# Fitting a minibinder to ribosomal protein uL6

A phenylalanine stands in a loop of our target, the large ribosomal subunit protein uL6, with a serine and a histidine just after it. The site also takes in nearby strands and a helix. Computation, not experiment, supplies every structure and every verdict on binding here.

Target sequence: MSRIGKLAIKIPDKVKVTAQPGLVNVEGPKGKVAQKLDREMKVTVENGQVRVDRPNDSRRSRELHGLTRTLVANMIHGVTQGFSRSLDIAGVGYKAELKGKEIHLALGFSHPVVYPLPEGVTAEYDAKGNRLTVKGADKHRIGLVAAEIRKLRPPEPYKGKGIKYAEETIRRKQGKTGAA

Starting binder, 69 residues: SELFRLYFELQKAFLKLEEAVRRFFREYGGDDPEARRLLRRIERLFDRIAEAAYREYRRLKREEEEEEQ

Predicted starting complex, target first:
Amino acid sequence: MSRIGKLAIKIPDKVKVTAQPGLVNVEGPKGKVAQKLDREMKVTVENGQVRVDRPNDSRRSRELHGLTRTLVANMIHGVTQGFSRSLDIAGVGYKAELKGKEIHLALGFSHPVVYPLPEGVTAEYDAKGNRLTVKGADKHRIGLVAAEIRKLRPPEPYKGKGIKYAEETIRRKQGKTGAA
Amino acid sequence: SELFRLYFELQKAFLKLEEAVRRFFREYGGDDPEARRLLRRIERLFDRIAEAAYREYRRLKREEEEEEQ
Repeated sequence: MSRIGKLAIKIPDKVKVTAQPGLVNVEGPKGKVAQKLDREMKVTVENGQVRVDRPNDSRRSRELHGLTRTLVANMIHGVTQGFSRSLDIAGVGYKAELKGKEIHLALGFSHPVVYPLPEGVTAEYDAKGNRLTVKGADKHRIGLVAAEIRKLRPPEPYKGKGIKYAEETIRRKQGKTGAA
Repeated sequence: SELFRLYFELQKAFLKLEEAVRRFFREYGGDDPEARRLLRRIERLFDRIAEAAYREYRRLKREEEEEEQ
């Protein structure tokens, strides 16, 4: 019971949270996100705070409660500060070019590879550092987009050519790393 | 959208095919001039297929957006 008060999530200025059974909508300066939630979790918006209540103390209920709180917190963060993911493109002749809502990638094939950006996602490319950054309000979507782009040409184990996450360490010459 | 997902999956499958074909010619064709010529012809076909797939995606995407209008 007392833990419910500690789990309340403060709603920042210029953010609107609307809760319905099984659905939460969050709007803010960086955009709008919506999330389907387990209907057993009660989401209440009061006094500039979001409270998530679970129906019981079962393991499943506790796990869903924690997940739901994290999802709401991420939604608020996404519409205020935004999420981003950076990818490094390594290899002679490997590069990217932004054409409208599409990323055109030179990845060693005989033709360019095109990744159409979904709604709510923008990208920036630093040609000097060969760093591609995707941005948006929806953390899951940003993660998915970054992973999909990386899969177009994962890093190879000998020279490290390909697309990697900026923070990723490439294992080389001891065996092949799996693409992920 | 479903159209975007299908195009992306198609693109991934096609890129895997291209890599497998190039590997085959590298390992079994070596420096044979005839094998290299054949690979170049096949690569021109890859270019045409990729372009056609992209054009069709753009056409279908445009139609999808017009129907939502």

Each round makes one substitution in the binder and compares the result with the working design, the best one so far. The starting binder has no reliably modelled position on the target.

## Round 1

Q: Would the Y7E variant bind the target more weakly than the working design, or more strongly?

A: More weakly, the prediction suggests. An aromatic ring in the binder's first helix gives way to a negative charge. Neither version docks convincingly, so the comparison is uncertain and no contacts explain it. Tyr7 stays.

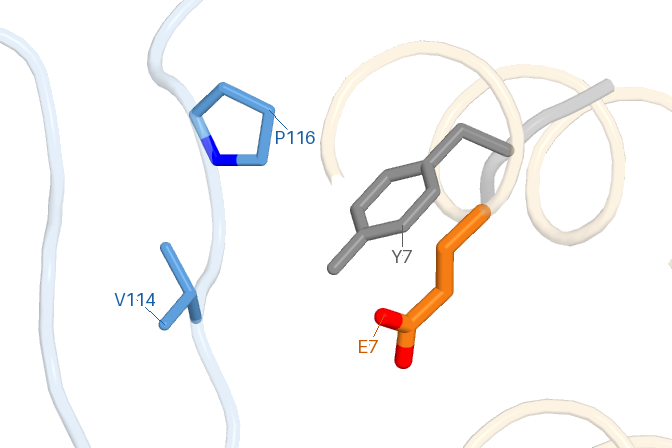
Y7E near target Val114 and Pro116, with the old side chain gray, the new one orange and target residues blue. The close-ups each come from a single predicted structure, whose polar contacts are dashed; the discussion ignores those that don't recur across predictions.

## Round 2

Q: Is Q11S tolerated without loss of affinity?

A: No, predicted affinity falls. Serine is polar like glutamine but reaches much less far from the first helix. With the binder's placement still unresolved, we cannot tell whether reach matters. Gln11 stays.

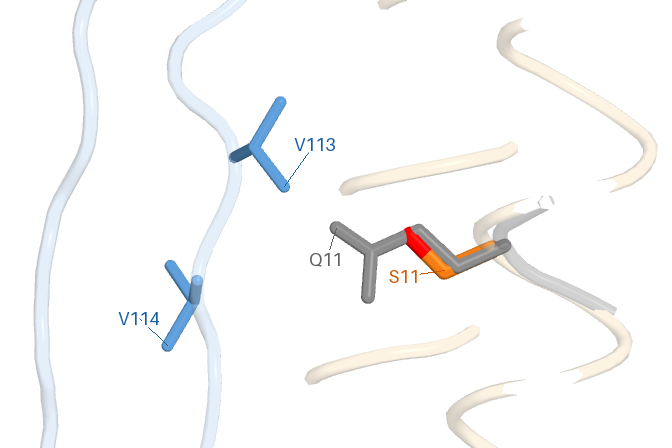
Q11S with target Val113 and Val114.

## Round 3

Q: Would Q11E leave the binder binding any differently from the working design?

A: Yes, more weakly in the model. Glutamate keeps glutamine's length but trades a hydrogen-bond donor for a charge. Again there is no trustworthy complex to interpret, and the starting sequence remains the working design.

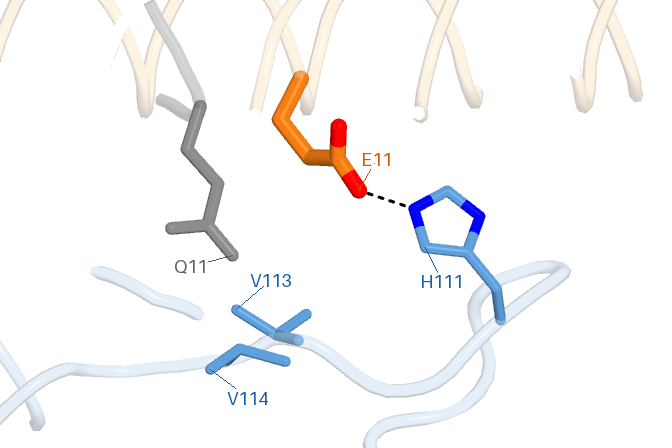
Q11E with target His111, Val113 and Val114.

## Round 4

Q: Is binding gained or reduced with F8W?

A: Gained, and by a large predicted margin. With Phe8 the binder has no settled position. With Trp8 it docks, and this first-helix side chain rests against target Val113 and Tyr115 on a strand and Glu148 and Leu152 on a helix. The larger ring probably spans this mostly hydrophobic patch well enough to anchor the binder. F8W joins the working design.

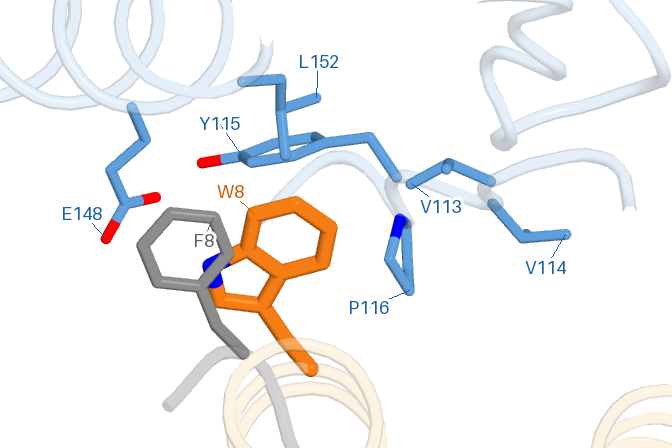
F8W with target Val113, Val114, Tyr115, Pro116, Glu148 and Leu152.

## Round 5

Q: Does F4Q improve binding, or is it a liability?

A: It is a predicted liability here. Phe4, early in the first helix, lies against target Pro116 and Pro118. Gln4 keeps Pro116 and hydrogen-bonds to target Glu102, but leaves Pro118.

Other contacts shift too. Binder Trp8 trades target Val113 and Glu148 for Pro116, and binder Leu15 also loses Val113. That rearrangement may cost more than the new hydrogen bond returns. The working design is unchanged.

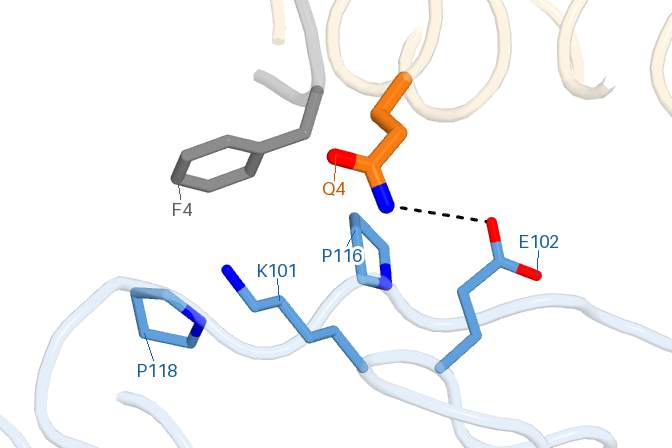
F4Q with target Lys101, Glu102, Pro116 and Pro118.

## Round 6

Q: Is the Y54N variant going to bind the target worse?

A: Yes, it is expected to. From the second helix, Tyr54 lies across target Glu102, His104 and Val114 and hydrogen-bonds to Glu102. Asn54 touches only Val114, and binder Gln11 gives up its backbone hydrogen bond with that valine, although Tyr7 gains one. Asparagine seems too short to cover these strands. Tyr54 stays.

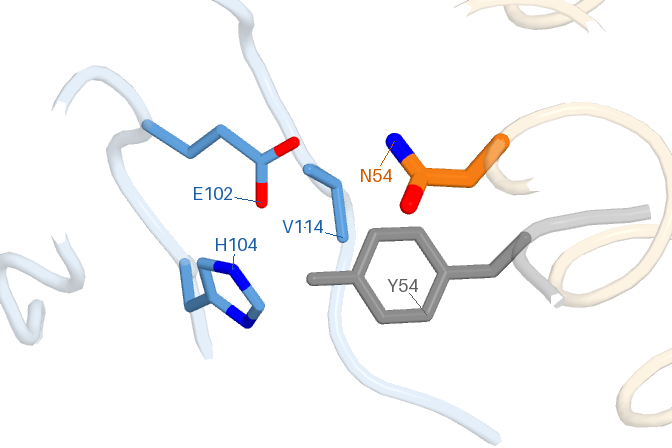
Y54N with target Glu102, His104 and Val114.

## Round 7

Q: Would the D47K variant bind more weakly than the working design, or more strongly?

A: More strongly, by the prediction. Asp47 and Lys47 alike only graze target Ser110 and His111 from the second helix, so their own contacts do not explain the gain.

The effect may be indirect. Binder Glu18 now presses against target Ser110, and binder Arg22 hydrogen-bonds to the backbone of target Gly108, though it also comes near the like charge of target Arg153. D47K is carried forward alongside F8W.

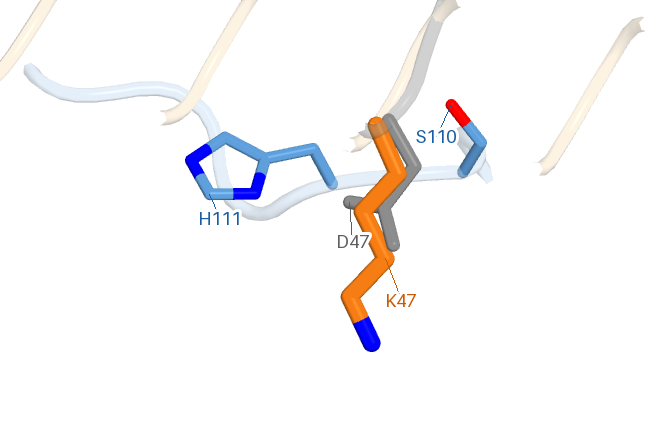
D47K with target Ser110 and His111.

## Round 8

Q: Is W8F tolerated without loss of affinity?

A: No, computed affinity drops. The restored phenylalanine still meets target Tyr115, Glu148 and Leu152, but misses Val113. Tryptophan is thus favored with either Asp47 or Lys47 in the binder, probably because its larger ring covers more of the patch. Trp8 stays.

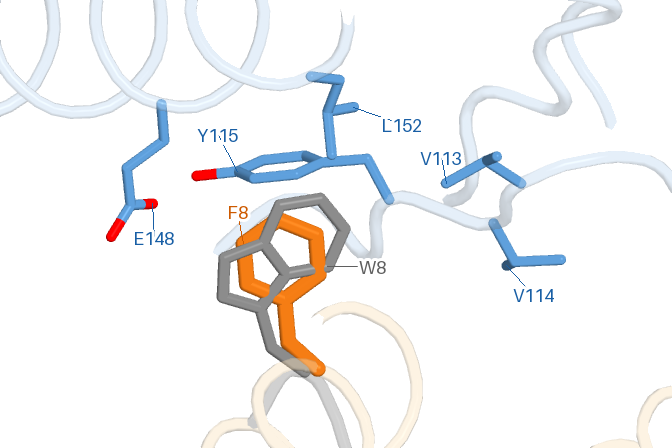
W8F with target Val113, Val114, Tyr115, Glu148 and Leu152.

## Round 9

Q: Would L15V leave the binder binding any differently from the working design?

A: Yes, more weakly in the prediction. Leu15, in the first helix, bridges target Phe109 and Val113, whereas the shorter valine reaches only Phe109. Binder Arg5 also loses a salt bridge with target Glu148, and Gln11 loses its hydrogen bond to the target's Val114 backbone. New hydrogen bonds from binder Tyr7 and Trp8 apparently do not compensate. Leu15 stays.

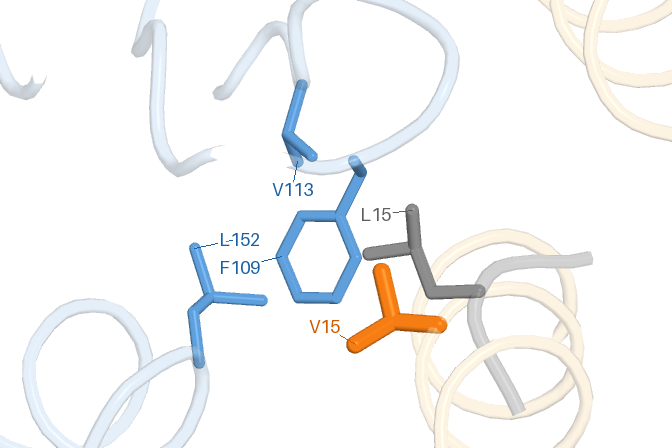
L15V with target Phe109, Val113 and Leu152.

## Round 10

Q: Is binding gained or reduced with E19I?

A: Reduced, according to the model. Glu19, one helical turn further along, leans on target Phe109 and forms a salt bridge with target Arg153. Isoleucine keeps the ring contact but cannot pair with a charge, the likeliest reason for the decline. Binder Tyr54 also slips off target His104. Glu19 stays.

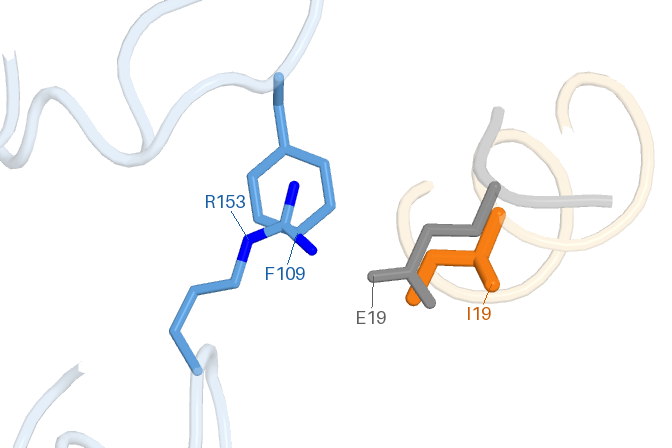
E19I with target Phe109 and Arg153.

## Round 11

Q: Does E18T improve binding, or is it a liability?

A: It is a large predicted liability. From the first helix, Glu18 nestles against target Phe109 and Ser110 and hydrogen-bonds to both the backbone and the side chain of the serine. Thr18 retains only the Phe109 contact. A long side chain ending in a carboxylate can accept several hydrogen bonds from a loop, and threonine probably falls short of them. Glu18 stays.

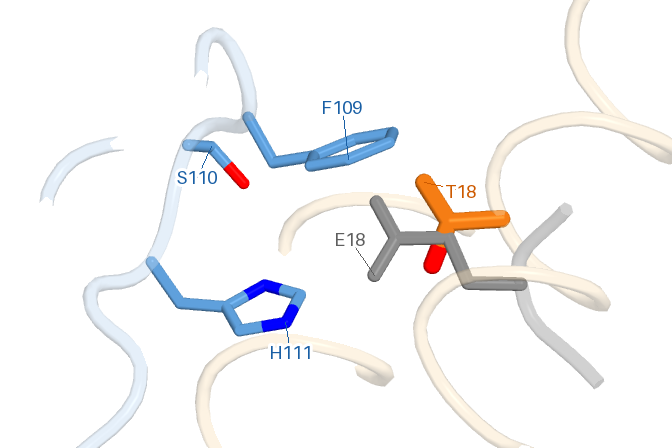
E18T with target Phe109, Ser110 and His111.

## Round 12

Q: Is the E43Y variant going to bind the target worse?

A: Yes, far worse in the prediction. Both Glu43 and Tyr43 merely brush target Ser110 from the second helix, which does not account for so large a fall. Further away, binder Arg5 loses its salt bridge to target Glu148, and the hydrogen bond to the target's Val114 backbone passes from binder Gln11 to Tyr7. The bulky ring may alter how the binder sits. Glu43 stays.

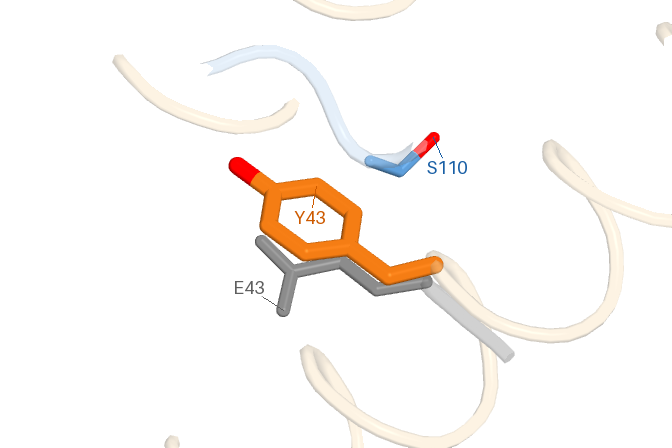
E43Y with target Ser110.

## Round 13

Q: Would the R22W variant bind more weakly than the working design, or more strongly?

A: More weakly, the model indicates. Arg22, in the first helix, hydrogen-bonds to the backbone of target Gly108 and lies against Phe109. Tryptophan removes the like-charge pairing with target Arg153 but finds no lasting contact of its own. Binder Glu18 also loses its packing against the loop and its hydrogen bond to the target's Ser110 backbone. The combined loosening of this loop plausibly explains the result. Arg22 stays.

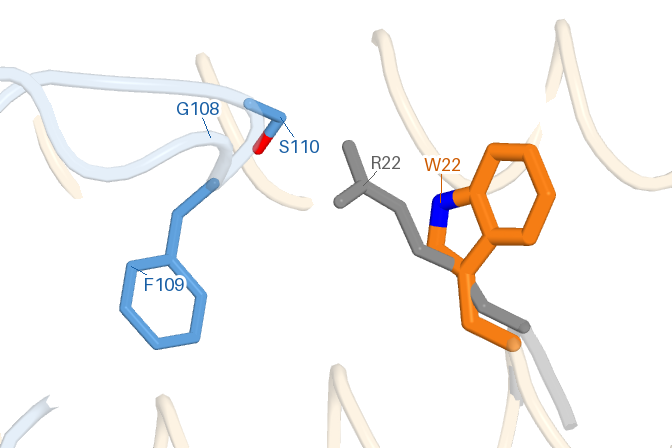
R22W with target Gly108, Phe109 and Ser110.

## Round 14

Q: Is F4Q, now in a binder carrying Lys47, tolerated without loss of affinity?

A: Yes, and predicted affinity even improves. Gln4 again keeps target Pro116 and leaves Pro118, but this time it hydrogen-bonds to the backbone of target Leu117. Binder Tyr7 and Glu18 lose some packing, while Trp8 and Leu15 hold on to target Val113.

Only D47K separates this variant from that of round 5. Glutamine may help when it can find a partner without dislodging the hydrophobic anchors. F4Q joins the working design.

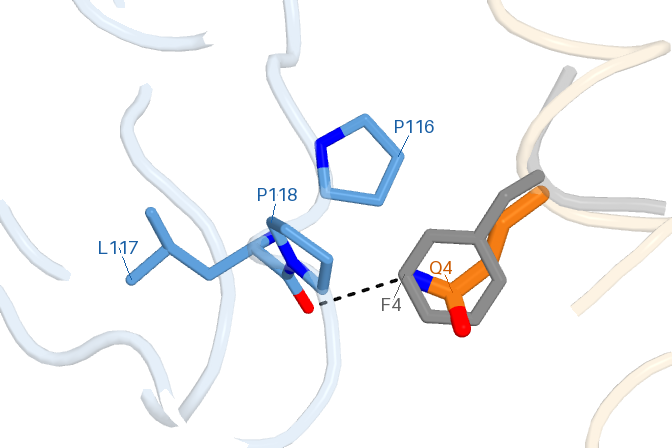
F4Q with target Pro116, Leu117 and Pro118.

## Round 15

Q: Would K47E leave the binder binding any differently from the working design?

A: No, predicted binding is essentially the same. Glu47, like Lys47, only skims target Ser110 and His111. Binder Glu18 gains packing against target His111 but loses its hydrogen bond to the Ser110 backbone, and binder Arg22 lets go of target Gly108 and Phe109.

Positive charge therefore seems an unlikely explanation for round 7, and Arg22's contacts appear dispensable in this setting. Lys47 stays.

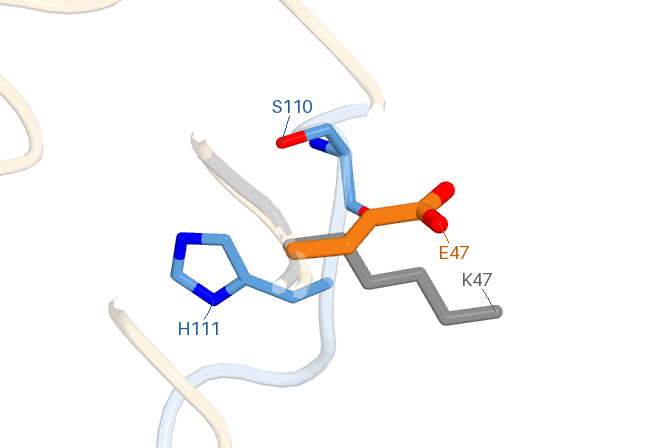
K47E with target Ser110 and His111.

## The overall best design

The round 14 design, carrying F4Q, F8W and D47K, comes out best. It is predicted to bind far better than the starting binder, with a confidently modelled interface.

Final sequence: SELQRLYWELQKAFLKLEEAVRRFFREYGGDDPEARRLLRRIERLFKRIAEAAYREYRRLKREEEEEEQ

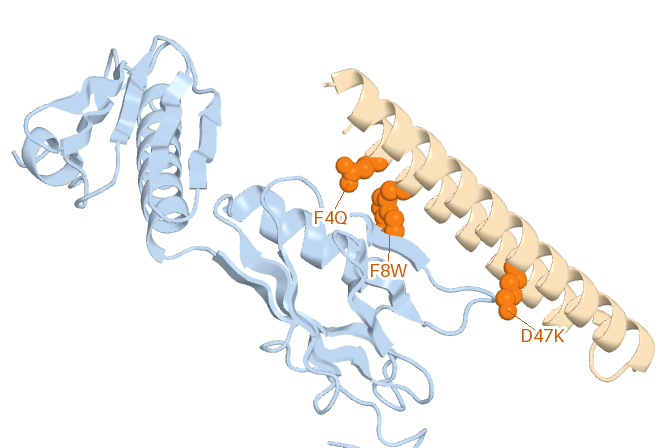
The final complex, with the target pale blue, the binder pale orange and the side chains that differ from the start as orange spheres.

## What this target wants from a binder

The predictions favor hydrophobic anchors on the binder's first helix: tryptophan at position 8 for target Val113, Tyr115, Glu148 and Leu152, and leucine at 15 to span target Phe109 and Val113. Around them, they favor long polar side chains. Binder Glu18 hydrogen-bonds to target Ser110 and His111, Glu19 pairs with target Arg153, and Gln11 bonds to the target's Val114 backbone. Arginine is preferred to tryptophan at 22, and glutamine at 4 helps only in the Lys47 background.

On the second helix, the predictions favor Tyr54 across target Glu102, His104 and Val114, while position 47 accepts lysine or glutamate. Binder Phe14 and Ala50 rest on target His111, and binder Arg58 pairs with target Glu102, but these positions are untested.

The models argue against smaller side chains at binder positions 8, 15, 18 and 54, against removing the acid at 19, and against tyrosine at 43, however marginal that position looks.